Substitutions in an antibody against a BrnT family toxin

An arginine on one strand of the target, a BrnT family toxin, meets the starting antibody through a salt bridge, a hydrogen bond and side-chain packing. Beside it lie a hydrophobic patch of strand residues and a helical stretch rich in lysine and glutamate.

The target sequence: MIKLIIKRIIWLEEFIEKIYLKHNVKQKEVYEILFGNTLYRFVEKGHRKNENIFVGLGKTPNERYLIVFFVYKKDGSVLVISARDMTKKEKKHYDNEK

The starting antibody Fv: VH: QVQLVQSGGGVVQPRRSLRLSCAASGFTLSDFYMHWVRQAPGKGLEWVAVIKDKDNDKYYADSVKGRFTVSRDNSKNTLYLQMNSLRAEDTSVYYCARKRLYDIEHFELADRLDTWGQGTLVTVSS VL: QPVLTQPPSASGSPGQRVTISCSGSSSNIGSNDVNWYQQLPGTAPKLLIYSNNNRPSGVPDRFSGSKSGTSASLAISGLQSEDEAVYYCAASDDSLPEAVVFGGGTKLTVL

The two are predicted to dock like this:
Amino acid sequence: MIKLIIKRIIWLEEFIEKIYLKHNVKQKEVYEILFGNTLYRFVEKGHRKNENIFVGLGKTPNERYLIVFFVYKKDGSVLVISARDMTKKEKKHYDNEK
Amino acid sequence: QVQLVQSGGGVVQPRRSLRLSCAASGFTLSDFYMHWVRQAPGKGLEWVAVIKDKDNDKYYADSVKGRFTVSRDNSKNTLYLQMNSLRAEDTSVYYCARKRLYDIEHFELADRLDTWGQGTLVTVSS
Amino acid sequence: QPVLTQPPSASGSPGQRVTISCSGSSSNIGSNDVNWYQQLPGTAPKLLIYSNNNRPSGVPDRFSGSKSGTSASLAISGLQSEDEAVYYCAASDDSLPEAVVFGGGTKLTVL
Repeated sequence: MIKLIIKRIIWLEEFIEKIYLKHNVKQKEVYEILFGNTLYRFVEKGHRKNENIFVGLGKTPNERYLIVFFVYKKDGSVLVISARDMTKKEKKHYDNEK
Repeated sequence: QVQLVQSGGGVVQPRRSLRLSCAASGFTLSDFYMHWVRQAPGKGLEWVAVIKDKDNDKYYADSVKGRFTVSRDNSKNTLYLQMNSLRAEDTSVYYCARKRLYDIEHFELADRLDTWGQGTLVTVSS
Repeated sequence: QPVLTQPPSASGSPGQRVTISCSGSSSNIGSNDVNWYQQLPGTAPKLLIYSNNNRPSGVPDRFSGSKSGTSASLAISGLQSEDEAVYYCAASDDSLPEAVVFGGGTKLTVL
């Protein structure tokens, strides 16, 4: 299981708006996932050196199943690029891997 | 550039052993699930084995279970298939392939074998 | 027994549209996404379509996929001579999700 040291989340206004308006996900819930007991998966190298794209799958304390897509930087900074409820397919994957 | 370069094939007698190698470049092997897929001459594709992102997390087709072992050496960024107790029906071109789990373009789970090695012929013949 | 069934062959003339079918069951195509692989003569397979209808970068938009129930279809419009290849559908099966179940392959001939 991948372990990431996440020190801070960097927010861009456009992603905050997208996540909230399109997916009804609050920044608080993203913090609950990324600093909680979360399954991390590497997705691909980022466009910049020392930046990689990951997903985090987890449940909030209120039992909301979320998937978070983010850029991970070597200094422990995270840029969240999307977050939403898991689909049925993703919940099946998450349950099989946890 | 993402690439898988295979080696280690050849002609062997039945009941002998052979180890196939698949060297990865342009990505870290342990970040991905890695598969072996084979193709008998003139036939279709047959899945053989997978190693997930943990070394002990391996799965095999029933036809090879107990005889084949998938492994990797992270220091060499190389995937291996150890083939023991070889049979004539194991004669195939063997491909290694990288599995990707997520699609960042569509922000979804999208399992797929996105990169394949060039293939290595194994012929089991007396 | 084969789990995913494809016709063994298909043909079409340049410029025409061809479809290749892939039939499975509720535990594979019915529950999981379908990928398609193209194998040109003498080469390794190449990912052509994933997640039922998505094209990787570099695959022309004349290739498309669809899925309905326990069946999937690959469509090739504007058929070209370089499309002559064997096409494989693939999916996971719920009985062993870590594996890949392939169809038997369809050899496409361009007339």

All structures and outcomes here are computed, with each substitution's effect inferred from a predicted interface rather than measured. Antibody residues are marked heavy or light and numbered sequentially along each chain. Each mutant is compared with its parent, the best design so far.

Light S51G: keep or toss, for predicted binding? Either; binding is essentially unaffected. This CDR-L2 serine only grazes target K89, and glycine makes no lasting contact, so the hydroxyl seems to add little. The parent stays.

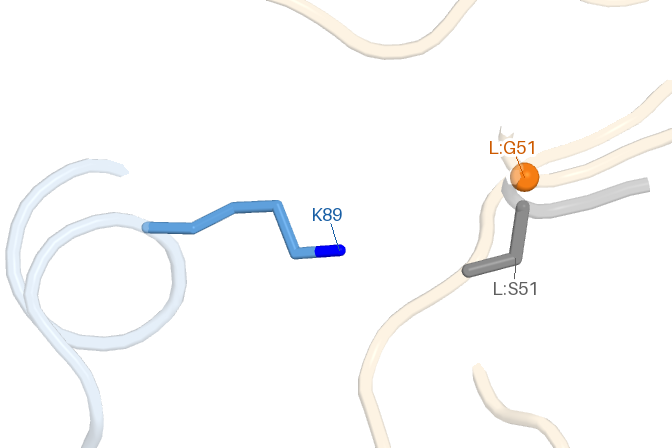
Light S51G near target K89, with the old side chain gray, the new one orange and target residues blue. In every panel, a dashed line is a polar contact in that particular model; the text follows the consensus of the predictions, so the two can differ.

Is heavy L101V predicted to bind more strongly? No, it appears to bind more weakly and is dropped. The CDR-H3 leucine merely brushes target H93, yet the valine mutant cannot be placed reliably. So light a contact does not explain the loss.

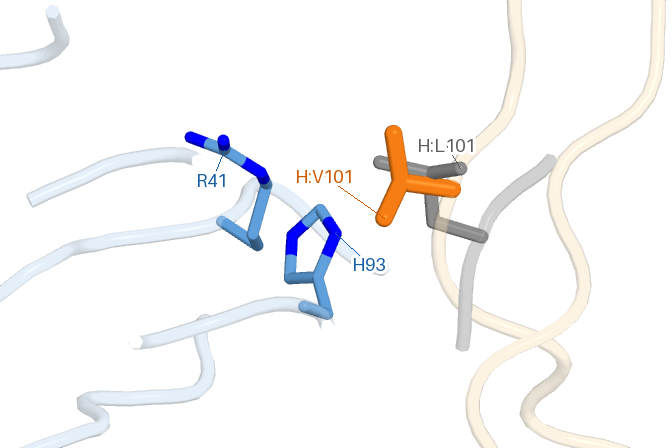
Heavy L101V beside target R41 and H93.

Does predicted binding survive heavy G26S/R100Y/F107Y with light D33E intact? No, it weakens greatly, and the parent stays. In the parent, heavy G26 skims target K45, while heavy R100 and light D33 form salt bridges with target E44 and K89, respectively. Heavy F107 rests on target F69, I81 and S82. The mutant has no dependable pose. A lost charge pair or a hydroxyl on a nonpolar surface could hurt, but neither is isolated here.

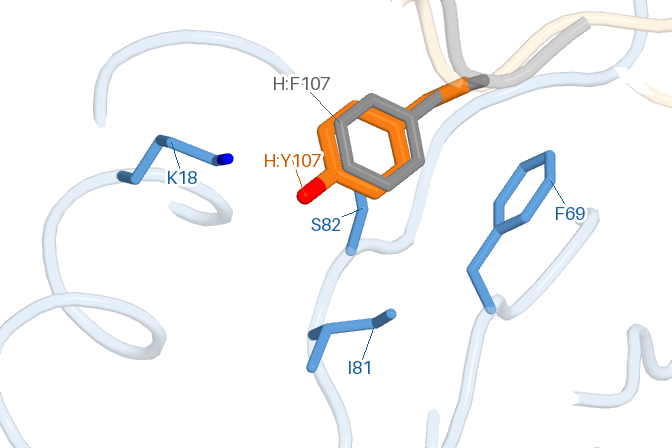
Heavy F107Y with target K18, F69, I81 and S82.

Is heavy D53E/Y102W/I104F with light D33L a worse predicted binder than the parent? Yes, far worse, and it is discarded. Heavy Y102 and I104 in CDR-H3 cover the hydrophobic patch, where larger side chains may not fit. Heavy D53E lengthens the partner of target R41, and light D33L removes the charge facing target K89. The new contacts are uncertain, and the blame cannot be divided.

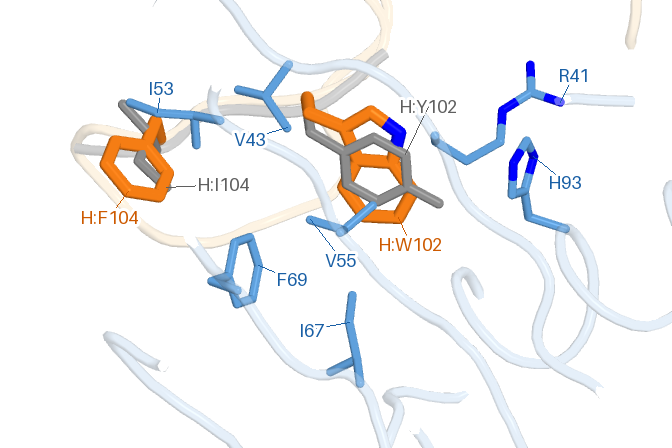
Heavy Y102W/I104F among target R41, V43, I53, V55, I67 and F69.

Does heavy F107L lose predicted affinity? No, it gains affinity and becomes the parent. The CDR-H3 leucine keeps the contact with target F69 and the backbone hydrogen bond to target R84, while giving up the ring's packing against target I81 and S82. A smaller, more flexible hydrophobe may settle more comfortably, though the contacts alone do not explain the gain.

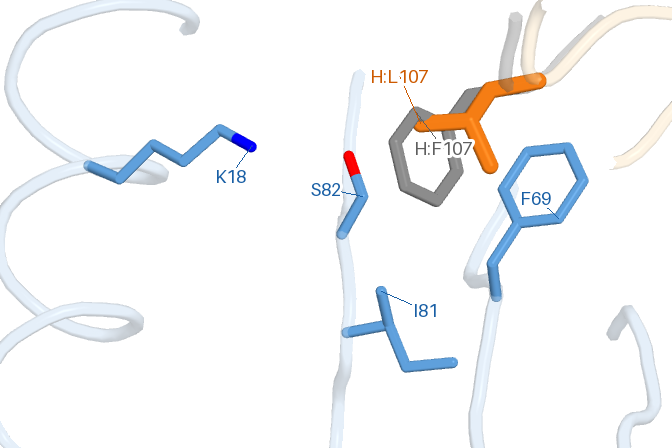
Heavy F107L with target K18, F69, I81 and S82.

Up, down or flat: how does light D94L affect predicted binding? Down, sharply, so aspartate stays. This CDR-L3 residue forms a salt bridge with target K92, and with leucine the complex has no reliable arrangement. The lysine probably needs an opposite charge here, which a hydrocarbon cannot supply.

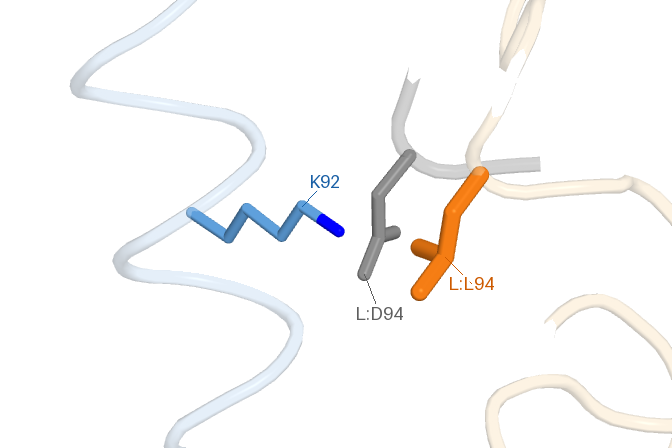
Light D94L beside target K92.

Heavy E108Q: keep or toss? Either; computed binding is about the same, and the parent stays. Glutamate and glutamine at this CDR-H3 position both make only glancing contact with target F69, R84 and E90, suggesting that the charge matters little.

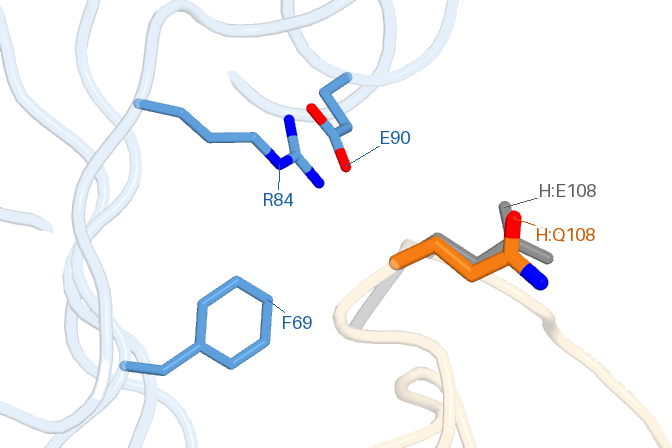
Heavy E108Q near target F69, R84 and E90.

Is heavy K52R/L109I with light D94I/P97T predicted to bind more strongly? No, it appears much weaker and is dropped. In the parent, heavy K52 pairs with target E97, heavy L109 lies against target K89, E90 and H93, and light P97 grazes target N96. The mutant's placement is unresolved. Removing the charge of light D94 from target K92 again may be enough to explain this, although the other substitutions could contribute.

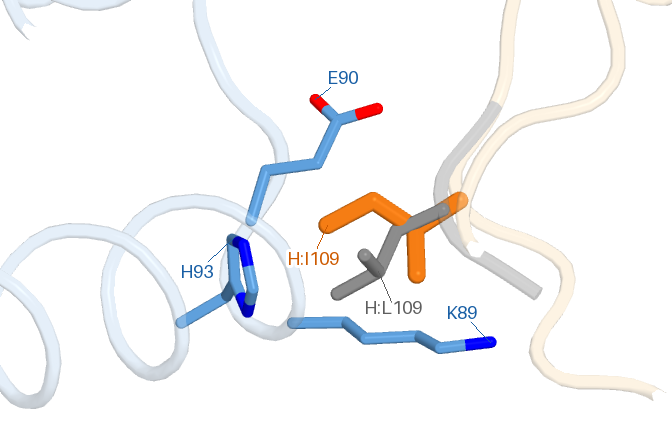
Heavy L109I with target K89, E90 and H93.

Does modelled binding survive heavy Y33F/D53S/Y102S with light N32L intact? No, it weakens severely, and the parent stands. The substitutions remove the heavy Y33 hydroxyl that bonds to target R41 and E97, the heavy D53 charge that pairs with target R41, and the light N32 amide that bonds to target K92. The heavy Y102 ring over target R41, V43 and V55 goes too. No trustworthy pose emerges, and any of these losses could matter.

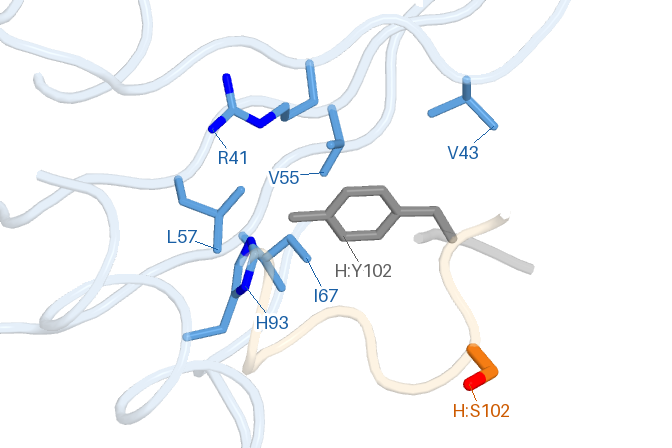
Heavy Y102S, laid onto the parent's pose, among target R41, V43, V55 and H93.

Is heavy Y102R a worse predicted binder than the parent? Yes, far worse, and it is discarded. Tyrosine lies against target R41, V43 and V55 and hydrogen-bonds to target H93, whereas the arginine mutant finds no convincing position. A positive charge is probably unwelcome among valines and next to another arginine.

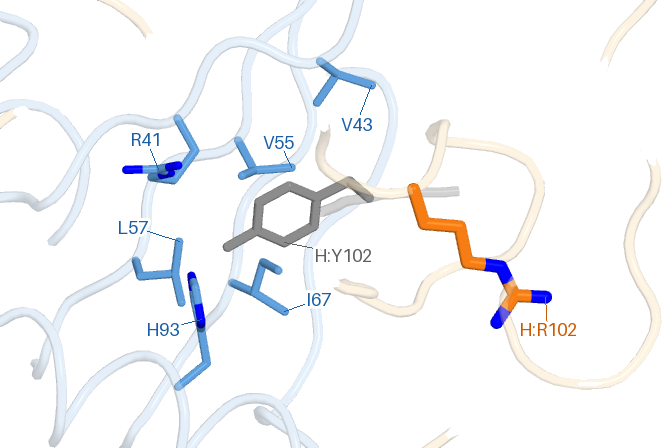
Heavy Y102R among target R41, V43, V55 and H93.

Does heavy K54Y lose predicted affinity? No, affinity is preserved. The CDR-H2 lysine leans on target M1, and tyrosine reaches target I2 as well. Extra contact at the end of the target chain apparently adds little, and the parent stays.

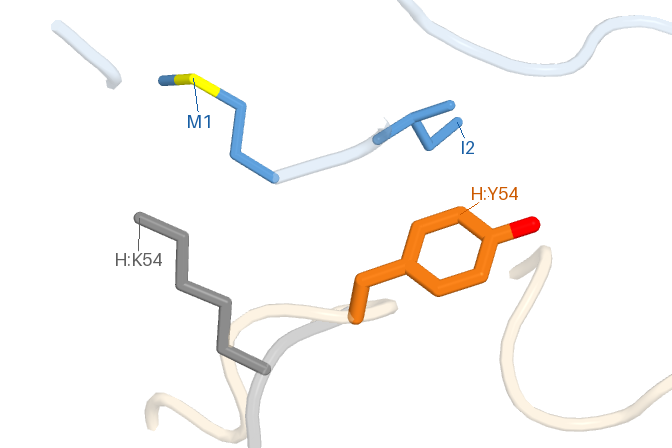
Heavy K54Y beside target M1 and I2.

Up, down or flat: how does heavy R100G affect computed binding? Down, so arginine stays. In CDR-H3 it forms a salt bridge with target E44 and a hydrogen bond to the backbone of target V43, and glycine offers neither. Elsewhere, heavy Y102 loses its packing with target R41, heavy I104 its packing with target I53, and heavy L109 its backbone bond to target E90. New contacts from heavy Y33 to target E97 and heavy D53 to target M1 apparently fail to compensate. The arginine may also help steady the loop.

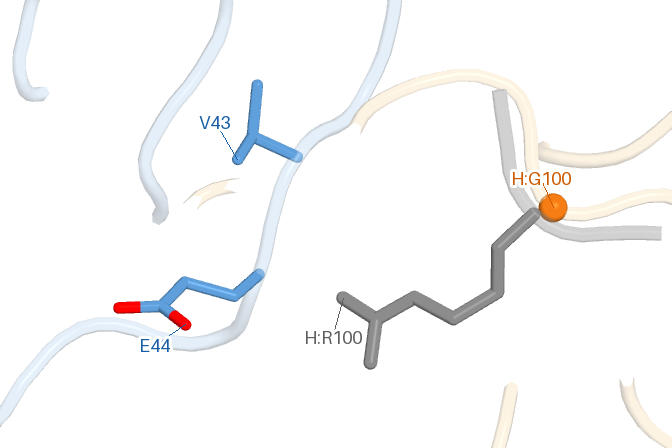
Heavy R100G with target V43 and E44.

Heavy Y102F: keep or toss? Keep; predicted binding improves greatly, making this the parent. The hydrogen bond to target H93 disappears, but the ring holds on to target R41, V43 and V55 and now also meets target L57, I67 and F69. Without its hydroxyl, it probably sits better in the hydrophobic patch. The gain comes even though light E98 now lies near the like-charged target E97.

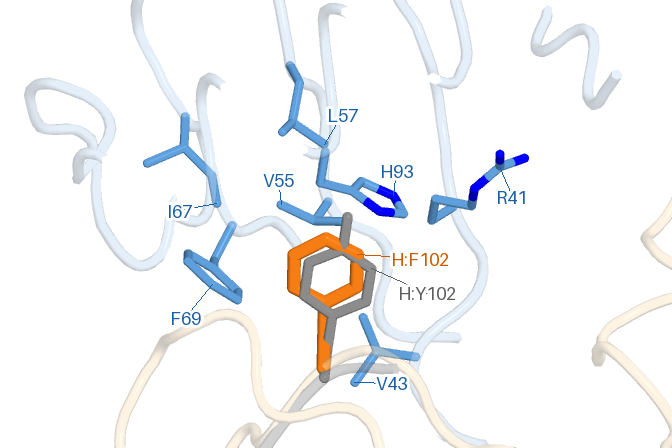
Heavy Y102F among target R41, V43, V55, L57, I67, F69 and H93.

Is heavy D31N/K54N/D55S/D111I predicted to bind more strongly? Yes, it appears to, and it becomes the parent. Heavy N31 rests on target F42 as the aspartate did, and heavy N54 loosens the contact with target M1. Heavy position 55 has no stable contact before or after, while heavy I111 newly brushes target H93. Heavy L101 gains packing against target R41, heavy D57 no longer sits near the like-charged target E97, and heavy L109 loses its backbone bond to target K89. Better packing or less repulsion may help, but no single substitution can be credited.

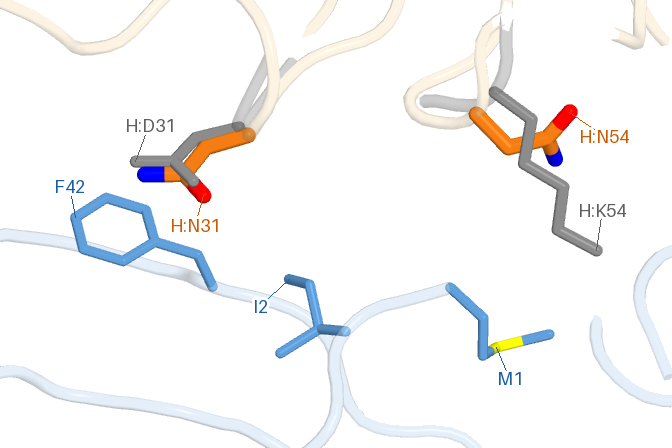
Heavy D31N/K54N with target M1, I2 and F42.

Does predicted binding survive heavy Y33L/I104Y/L107H with light N32E intact? No, it weakens greatly, and the parent stays. Heavy Y33L removes the hydroxyl that bonds to target R41 and E97, and light N32E alters a hydrogen-bond partner of target K92. Polar rings replace heavy I104, which meets target I53, and heavy L107, which now meets target F69 and I81. They may suit this greasy surface poorly, but with combined changes and no settled pose, the cause stays open.

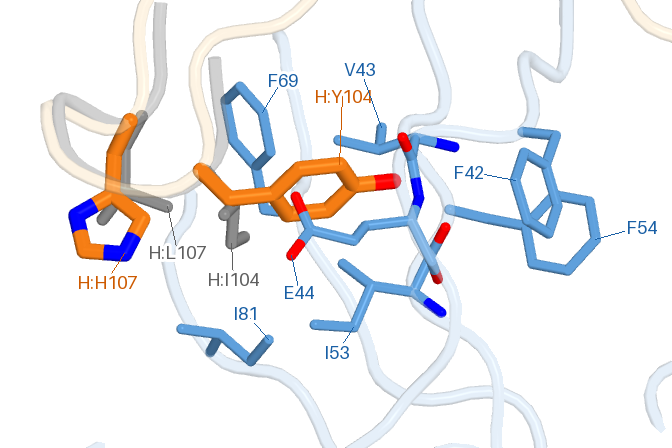
Heavy I104Y/L107H, laid onto the parent's pose, near target E44, I53, F69 and I81.

The best design overall carries heavy D31N/K54N/D55S/Y102F/F107L/D111I. Its interface is modelled with confidence, and it is predicted to bind far better than the start.

Its sequence: VH: QVQLVQSGGGVVQPRRSLRLSCAASGFTLSNFYMHWVRQAPGKGLEWVAVIKDNSNDKYYADSVKGRFTVSRDNSKNTLYLQMNSLRAEDTSVYYCARKRLFDIEHLELAIRLDTWGQGTLVTVSS VL: QPVLTQPPSASGSPGQRVTISCSGSSSNIGSNDVNWYQQLPGTAPKLLIYSNNNRPSGVPDRFSGSKSGTSASLAISGLQSEDEAVYYCAASDDSLPEAVVFGGGTKLTVL

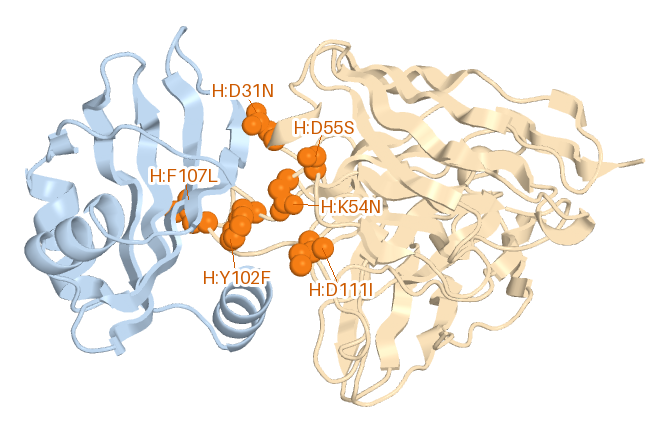
The whole final complex, with the target pale blue, the antibody pale orange and side chains that differ from the start as orange spheres.

The predictions favor a nonpolar CDR-H3 over the target's strands. The clearest preferences are phenylalanine at heavy 102, between target R41 and the hydrophobic patch, and leucine at heavy 107, against target F69. Leucine also does better than valine at heavy 101. Heavy I104 and L109 complete the packing, though neither is tested alone.

Around this core, the predictions favor complementary charges, especially heavy R100 for target E44 and light D94 for target K92. The best design also keeps the salt bridges of heavy K52, heavy D53 and light D33, and the hydrogen bonds of heavy Y33 and light N32. Light 51, heavy 54 and heavy 108 tolerate the substitutions tried. The changes to avoid are a positive charge at heavy 102, loss of the surrounding salt bridges and, more tentatively, bulkier or more polar side chains on the hydrophobic patch.